# A nanobody against an Lrp family regulator

The surface this nanobody covers is a patchwork of loops, strands and helices, where hydrophobic side chains lie among charged ones. It belongs to the target, a DNA-binding Lrp family transcriptional regulator from Actinoplanes.

Target sequence: MKRRVDRLRADGVIKGFTAVIEPAAVGWTTEAFVELFCTGRTTPAQITVATRRHPEVVGAYTVSGQADALVHLRAADIGHLEQALERLRAEPFVTSTRSMVVLSRLVETPTAVPL

Starting nanobody: QVQLVESGGGLVQPGGSLRLSCAASGFTSDILLMYWVRQAPGKGPEWLSHMLYGGEYTKYTDSVKGRFTISRDNAKNTLYLQMNSLKPDDTAVYYCVAENRFSPGLFYWGQGTQVTVSS

Predicted complex (target, then binder):
Amino acid sequence: MKRRVDRLRADGVIKGFTAVIEPAAVGWTTEAFVELFCTGRTTPAQITVATRRHPEVVGAYTVSGQADALVHLRAADIGHLEQALERLRAEPFVTSTRSMVVLSRLVETPTAVPL
Amino acid sequence: QVQLVESGGGLVQPGGSLRLSCAASGFTSDILLMYWVRQAPGKGPEWLSHMLYGGEYTKYTDSVKGRFTISRDNAKNTLYLQMNSLKPDDTAVYYCVAENRFSPGLFYWGQGTQVTVSS
Repeated sequence: MKRRVDRLRADGVIKGFTAVIEPAAVGWTTEAFVELFCTGRTTPAQITVATRRHPEVVGAYTVSGQADALVHLRAADIGHLEQALERLRAEPFVTSTRSMVVLSRLVETPTAVPL
Repeated sequence: QVQLVESGGGLVQPGGSLRLSCAASGFTSDILLMYWVRQAPGKGPEWLSHMLYGGEYTKYTDSVKGRFTISRDNAKNTLYLQMNSLKPDDTAVYYCVAENRFSPGLFYWGQGTQVTVSS
């Protein structure tokens, strides 16, 4: 009972809270997508564990192109994003990166609607 | 799942101080941002402060800037709100909130702790 009530209450408050603390209002709108080129012995599990050292990571994927992984970063501003990129590049399993900073969001999916 | 438990609320006189704590447990490596939010009687929720849980960035709403300080102790997985120069208008239920970094729009809430500022 308590856990179900807390979940229902949280869902309602989250919608109101999201409207008040929307990332644009608090300045967390700076993003990048980063291709990771990794050493040949790097596993998906090692990349997953590494995300715990990089708090700005909001998504990480293995990909089929030339890069081994794609990482999605979210930061407070460009200076913060640069620091996060430098930290990511310093990982021992990373041989190089290719970064794409988001300039604008042309079509946005609502962030508060998980299914 | 992440569970959050607030503590440290109570009755305090105007001008006084309190330190709120929020103990986090479960999958705390999944937290992007931690927030302090309050809800005064008859009002909607008000964002006060947040911080990057694994990093150094913090931000405050203007009404508490200079009086309140958000911080954390990584070894204890605990978020703090140091509240100084308290006013009757600060009377509210204070909530700790965690934003999931891999599931946009997924938040975890504590139960809230009551802060009452009066003579």

Residues are numbered sequentially along each chain, without an antibody numbering scheme. All structures and binding effects here come from computation, not measurement. Each trial mutates the parent sequence, the best nanobody so far.

## Trial 1: serine 29 to glutamate, arginine 101 to tyrosine

Would these mutations count as affinity-maturing?

Prediction: No, they erode affinity sharply, leaving no reliable pose. In the parent, CDR1's Ser29 rests against target Arg52, while CDR3's Arg101 hydrogen-bonds to the target backbone at Thr51, His54, Pro55 and Val57. Tyrosine probably cannot reproduce that network, though either mutation could be responsible.

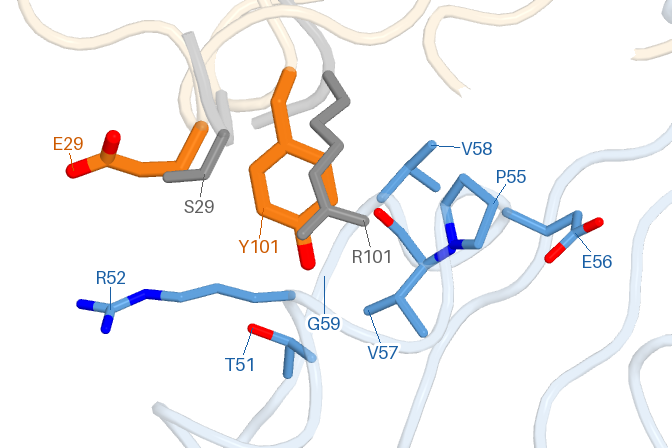
Arginine 101 to tyrosine and serine 29 to glutamate, overlaid on the parent pose near target Thr51, Arg52 and Pro55, with old side chains gray, new ones orange and target residues blue. Throughout, dashed lines are the polar contacts of just the one model drawn; the text follows the consensus of the predictions, so the two can differ.

## Trial 2: leucine 52 to isoleucine, glycine 105 to asparagine

Does this pair compromise binding?

Prediction: Yes, severely, and the placement becomes uncertain. CDR2's Leu52 sits against target Trp28, Pro55 and Glu56, where isoleucine's earlier branching may fit poorly. CDR3's Gly105 only grazes the target, but replacing it could restrict the loop.

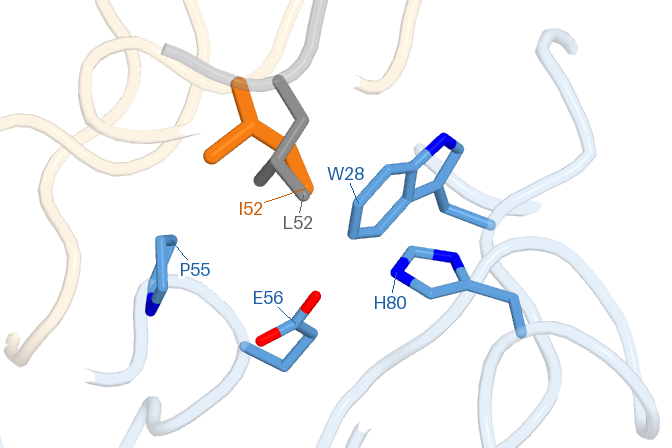
Leucine 52 to isoleucine beside target Trp28, Pro55 and Glu56.

## Trial 3: glycine 55 to threonine, phenylalanine 102 to leucine

Would dropping this variant mean missing a better binder?

Prediction: No, binding declines steeply, with no dependable pose. CDR3's Phe102 covers target Val57 and Val58, perhaps better than a smaller leucine can. CDR2's Gly55 merely brushes target Pro55, though its flexibility may matter.

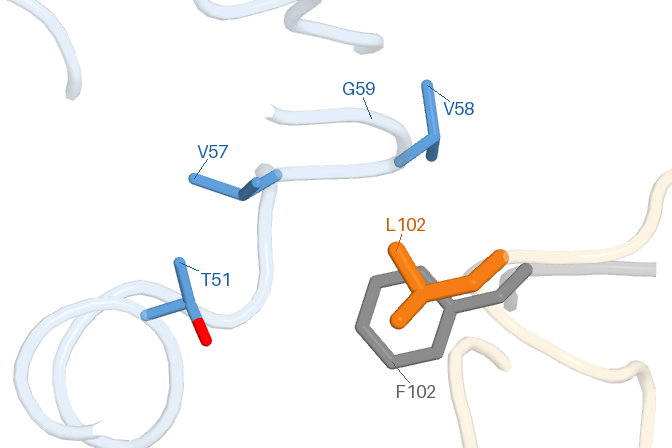
Phenylalanine 102 to leucine near target Val57 and Val58.

## Trial 4: leucine 33 to phenylalanine, tyrosine 57 to phenylalanine

Should we expect enhanced or reduced affinity?

Prediction: Greatly reduced, and no convincing complex forms. CDR1's Leu33 contacts target Trp28, where a ring might crowd it. CDR2's Tyr57 meets target Ala76 and His80 and hydrogen-bonds to Gln83. Phenylalanine lacks the hydroxyl, but that need not be the cause.

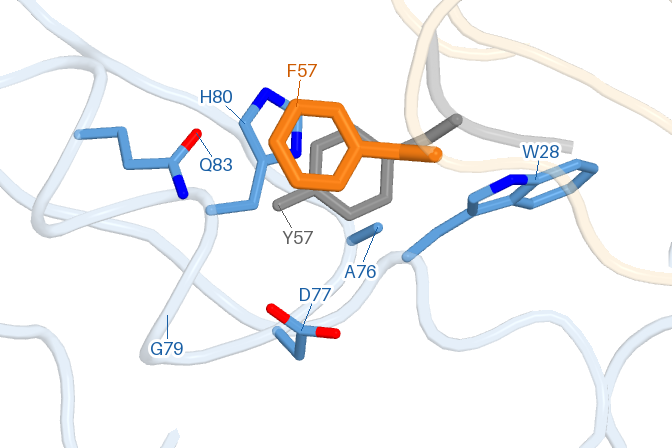
Tyrosine 57 to phenylalanine near target Ala76, His80 and Gln83.

## Trial 5: serine 29 to aspartate, leucine 32 to phenylalanine

Do these mutations mature affinity?

Prediction: Yes, affinity improves, and this becomes the parent sequence. Asp29 keeps serine's contact with target Arg52 and adds a salt bridge. In CDR1, Leu32 reaches only target Val58, whereas Phe32 also meets Trp28 and Arg74. Binder His50 gains packing against target Trp28 too. Charge pairing and broader coverage may both contribute.

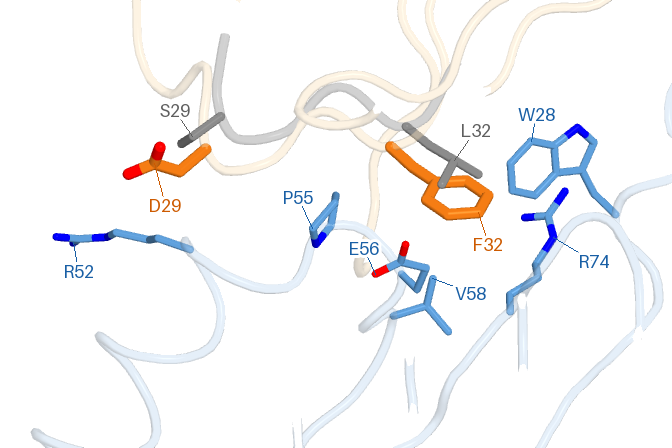
Leucine 32 to phenylalanine and serine 29 to aspartate near target Trp28, Arg52, Val58 and Arg74.

## Trial 6: aspartate 29 to glycine, phenylalanine 32 to leucine

Is binding compromised here?

Prediction: Yes, badly. Gly29 loses the salt bridge to target Arg52, and Leu32 retains only target Val58. The pose shifts, and binder His50 stops packing against target Trp28. This supports the value of the previous pair without separating its members.

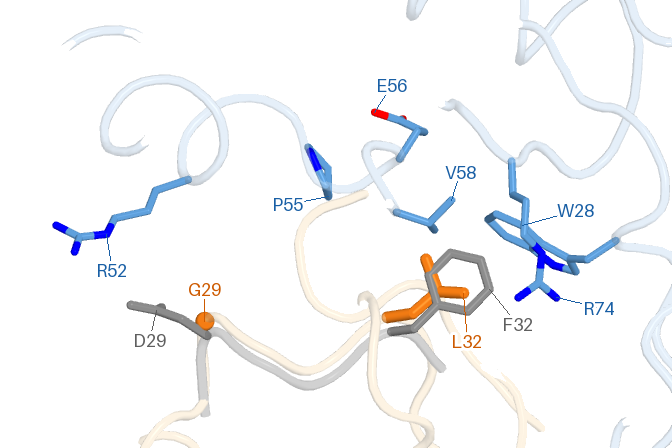
Phenylalanine 32 to leucine and aspartate 29 to glycine near target Trp28, Arg52 and Val58.

## Trial 7: leucine 52 to valine, phenylalanine 102 to methionine

Would skipping this pair cost us a better binder?

Prediction: No, binding is far weaker and the pose unresolved. Valine may fall short of Leu52's partners, target Trp28, Pro55 and Glu56. Flexible methionine replaces a flat ring that, in this parent, lies over target Val58 and Gly59.

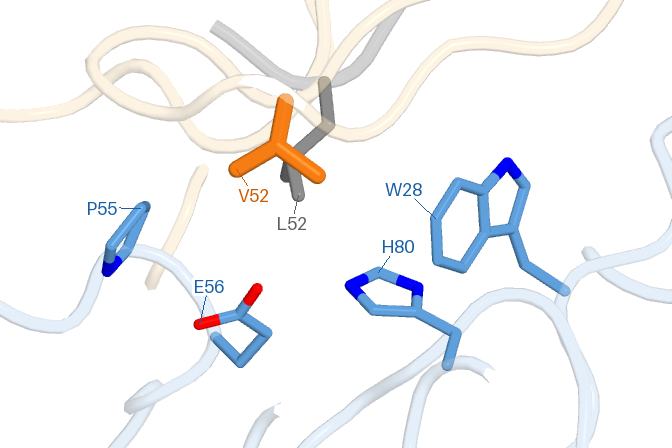
Leucine 52 to valine beside target Trp28, Pro55 and Glu56.

## Trial 8: tyrosine 57 to isoleucine, phenylalanine 107 to tyrosine

Is this combination affinity-enhancing or affinity-reducing?

Prediction: Enhancing, so both mutations join the parent sequence. Ile57 keeps tyrosine's current contacts with target Trp28 and His80 but gives up the Gln83 hydrogen bond, which therefore seems dispensable. CDR3's Tyr107 stays on target Ile21 and loses Phe17. The pose shifts, and these contacts alone do not explain the gain.

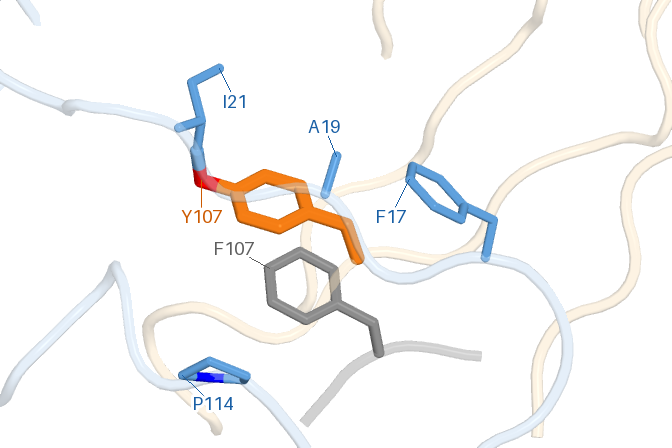
Phenylalanine 107 to tyrosine near target Phe17 and Ile21.

## Trial 9: aspartate 29 to phenylalanine, leucine 33 to valine

Would you call this affinity maturation?

Prediction: No, affinity erodes substantially. Phe29 forfeits the salt bridge to target Arg52, and the shorter Val33 only skims target Trp28 and Arg74. The nanobody moves and finds contacts elsewhere, but its Phe32 loses all three partners.

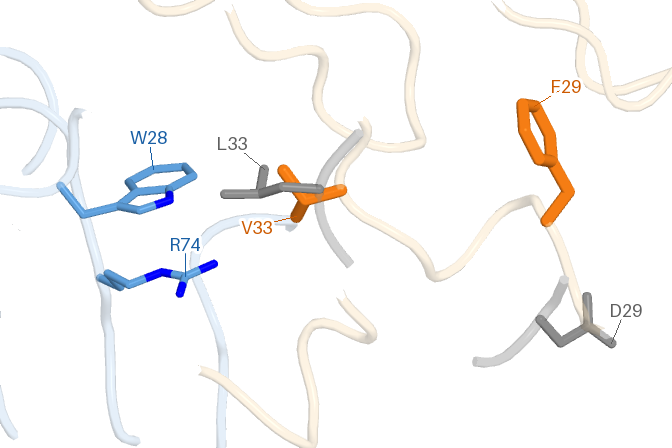
Leucine 33 to valine and aspartate 29 to phenylalanine near target Trp28 and Arg74, with the parent overlaid on the variant's pose.

## Trial 10: leucine 33 to proline, glycine 105 to arginine

Do these mutations harm binding?

Prediction: Yes, heavily. Pro33 leaves target Trp28 and scarcely reaches Arg74. Unlike the glycine, Arg105 packs against target Val58, but it brings positive charge near Arg74, probably causing repulsion. In the shifted pose, binder Asp29 and Phe32 also lose packing.

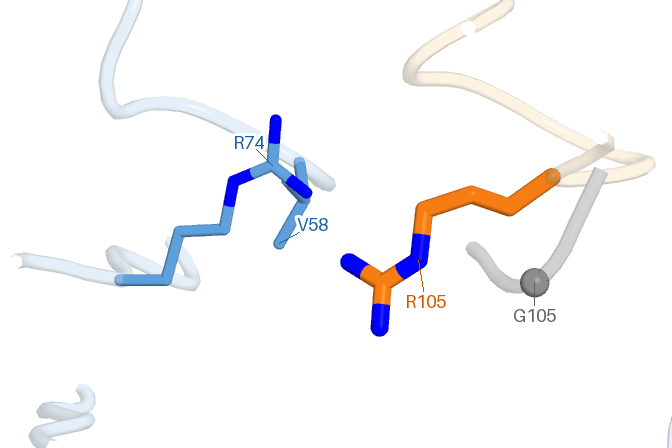
Glycine 105 to arginine near target Val58 and Arg74, with the parent overlaid on the variant's pose.

## Trial 11: tyrosine 53 to phenylalanine, glutamate 99 to leucine

If we discard this variant, do we overlook a better binder?

Prediction: No, binding falls sharply, without a trustworthy pose. CDR2's Tyr53 hardly meets target Pro55, whereas CDR3's Glu99 forms a salt bridge with target Arg74. Neutral leucine cannot pair with that charge, making it the likelier cause.

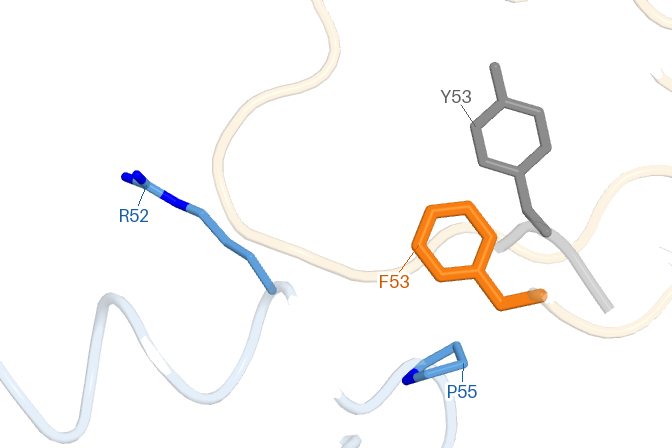
Tyrosine 53 to phenylalanine, overlaid on the parent pose near target Arg52 and Pro55.

## Trial 12: leucine 52 to tryptophan, isoleucine 57 to threonine

Should affinity rise or fall?

Prediction: It falls a long way, and no clear binding mode emerges. Both parent residues touch target Trp28. Tryptophan may overfill Leu52's space, while threonine offers less hydrophobic surface than Ile57.

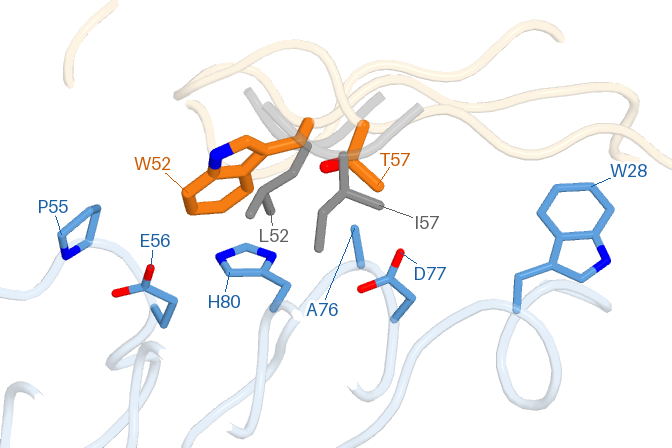
Leucine 52 to tryptophan and isoleucine 57 to threonine near target Trp28, Pro55 and His80.

## Trial 13: leucine 52 to tyrosine, phenylalanine 102 to aspartate

Is this an affinity-maturing pair?

Prediction: No, affinity suffers greatly and the pose is undefined. Tyrosine adds bulk beside target Trp28 and Pro55. Aspartate would put a charge where Phe102 covers target Val57 and Val58, likely a poor match for their hydrocarbon side chains.

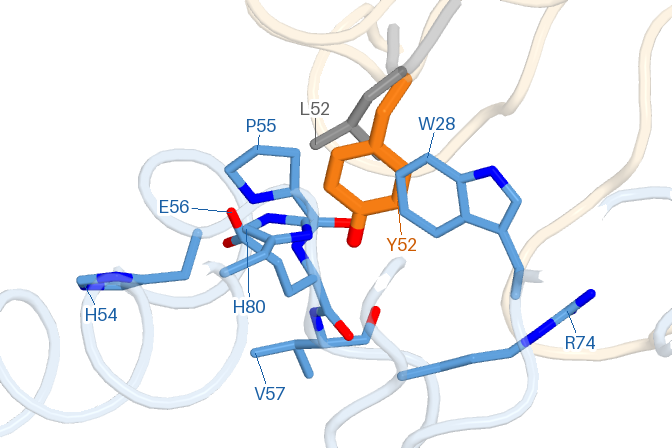
Leucine 52 to tyrosine, overlaid on the parent pose near target Trp28, Pro55 and Glu56.

## Trial 14: tyrosine 35 to alanine, isoleucine 57 to methionine

Does binding suffer?

Prediction: Yes, severely. Met57 fails to keep isoleucine's hold on target Trp28 and His80, and CDR1's Ala35 loses tyrosine's faint contact with target Val26. As the nanobody shifts, its Phe32 and Leu33 leave target Trp28 as well.

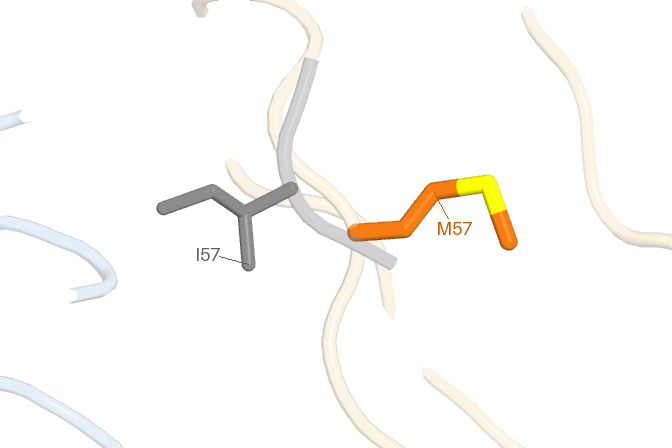
Isoleucine 57 to methionine, with the parent overlaid on the variant's pose and no target residue close enough to draw.

## Trial 15: tyrosine 35 to isoleucine, tyrosine 107 to leucine

Would leaving this pair out sacrifice a better binder?

Prediction: No, binding is much poorer. Ile35 makes no lasting target contact, and Leu107 only brushes target Ile21, which tyrosine packs against. The pose shifts, and binder Asp29 loses packing with target Arg52. Binder Tyr35 may matter more than its light contact suggests, perhaps by supporting neighboring residues.

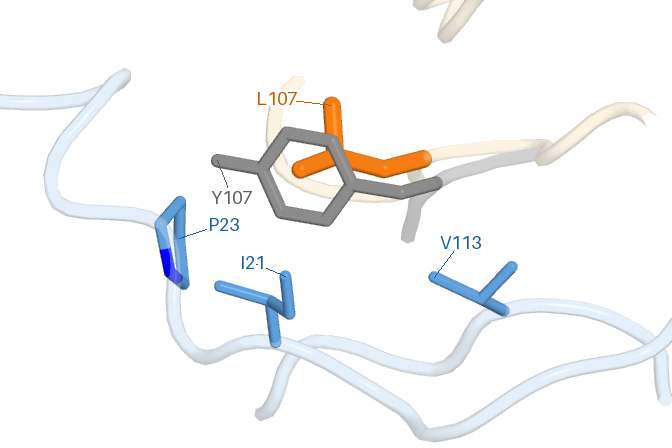
Tyrosine 107 to leucine near target Ile21, with the parent overlaid on the variant's pose.

## Trial 16: phenylalanine 32 to arginine, leucine 33 to glycine

Do you expect these mutations to enhance or reduce affinity?

Prediction: They reduce it drastically, leaving no credible pose. Arginine would place positive charge where Phe32 meets target Trp28, Val58 and the already positive Arg74. Glycine removes the side chain with which Leu33 contacts target Trp28.

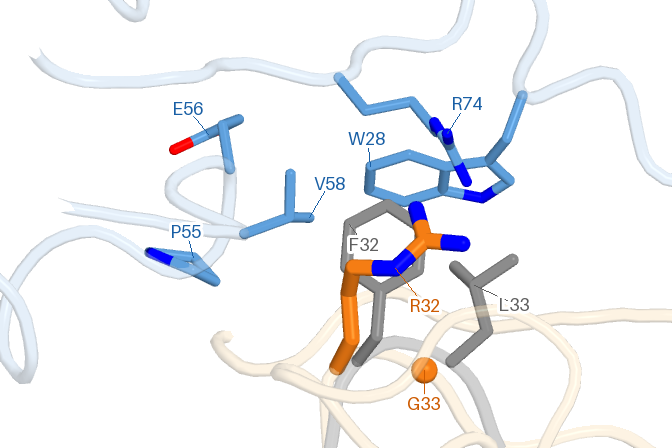
Phenylalanine 32 to arginine and leucine 33 to glycine near target Trp28, Val58 and Arg74.

## What this target wants from a binder

The best design comes from trial 8 and carries Asp29, Phe32, Ile57 and Tyr107. It has a confidently modelled interface and is predicted to bind far better than the starting nanobody.

Final nanobody: QVQLVESGGGLVQPGGSLRLSCAASGFTDDIFLMYWVRQAPGKGPEWLSHMLYGGEITKYTDSVKGRFTISRDNAKNTLYLQMNSLKPDDTAVYYCVAENRFSPGLYYWGQGTQVTVSS

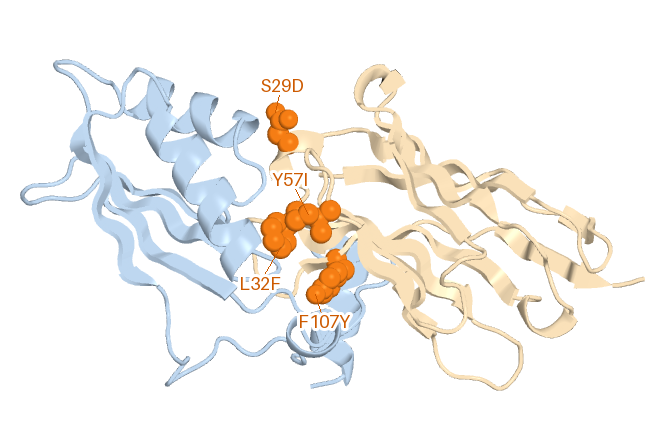
The final complex, with the target pale blue, the nanobody pale orange and side chains that differ from the start as orange spheres.

The predictions favor surrounding target Trp28 with binder Phe32, Leu33, Leu52 and Ile57, plus a hydrogen bond from His50. Shape seems to matter as much as hydrophobicity, since every variant replacing binder Leu33 or Leu52 fares far worse. Aromatic rings suit the neighboring hydrophobic patches, with binder Phe102 on target Val57 and Val58, and binder Trp47 and Tyr107 on target Ile21.

The predictions also favor acidic partners for the target's arginines: binder Asp29 for Arg52 and binder Glu99 for Arg74. Binder Arg101 supplies hydrogen bonds to the target backbone at Thr51, His54 and Val57.

They argue against positive charge near target Arg74, against removing either salt bridge, and against replacing the rings at binder positions 32, 35, 102 and 107 with nonaromatic side chains. Because every trial changes two residues, each single-position preference remains an inference.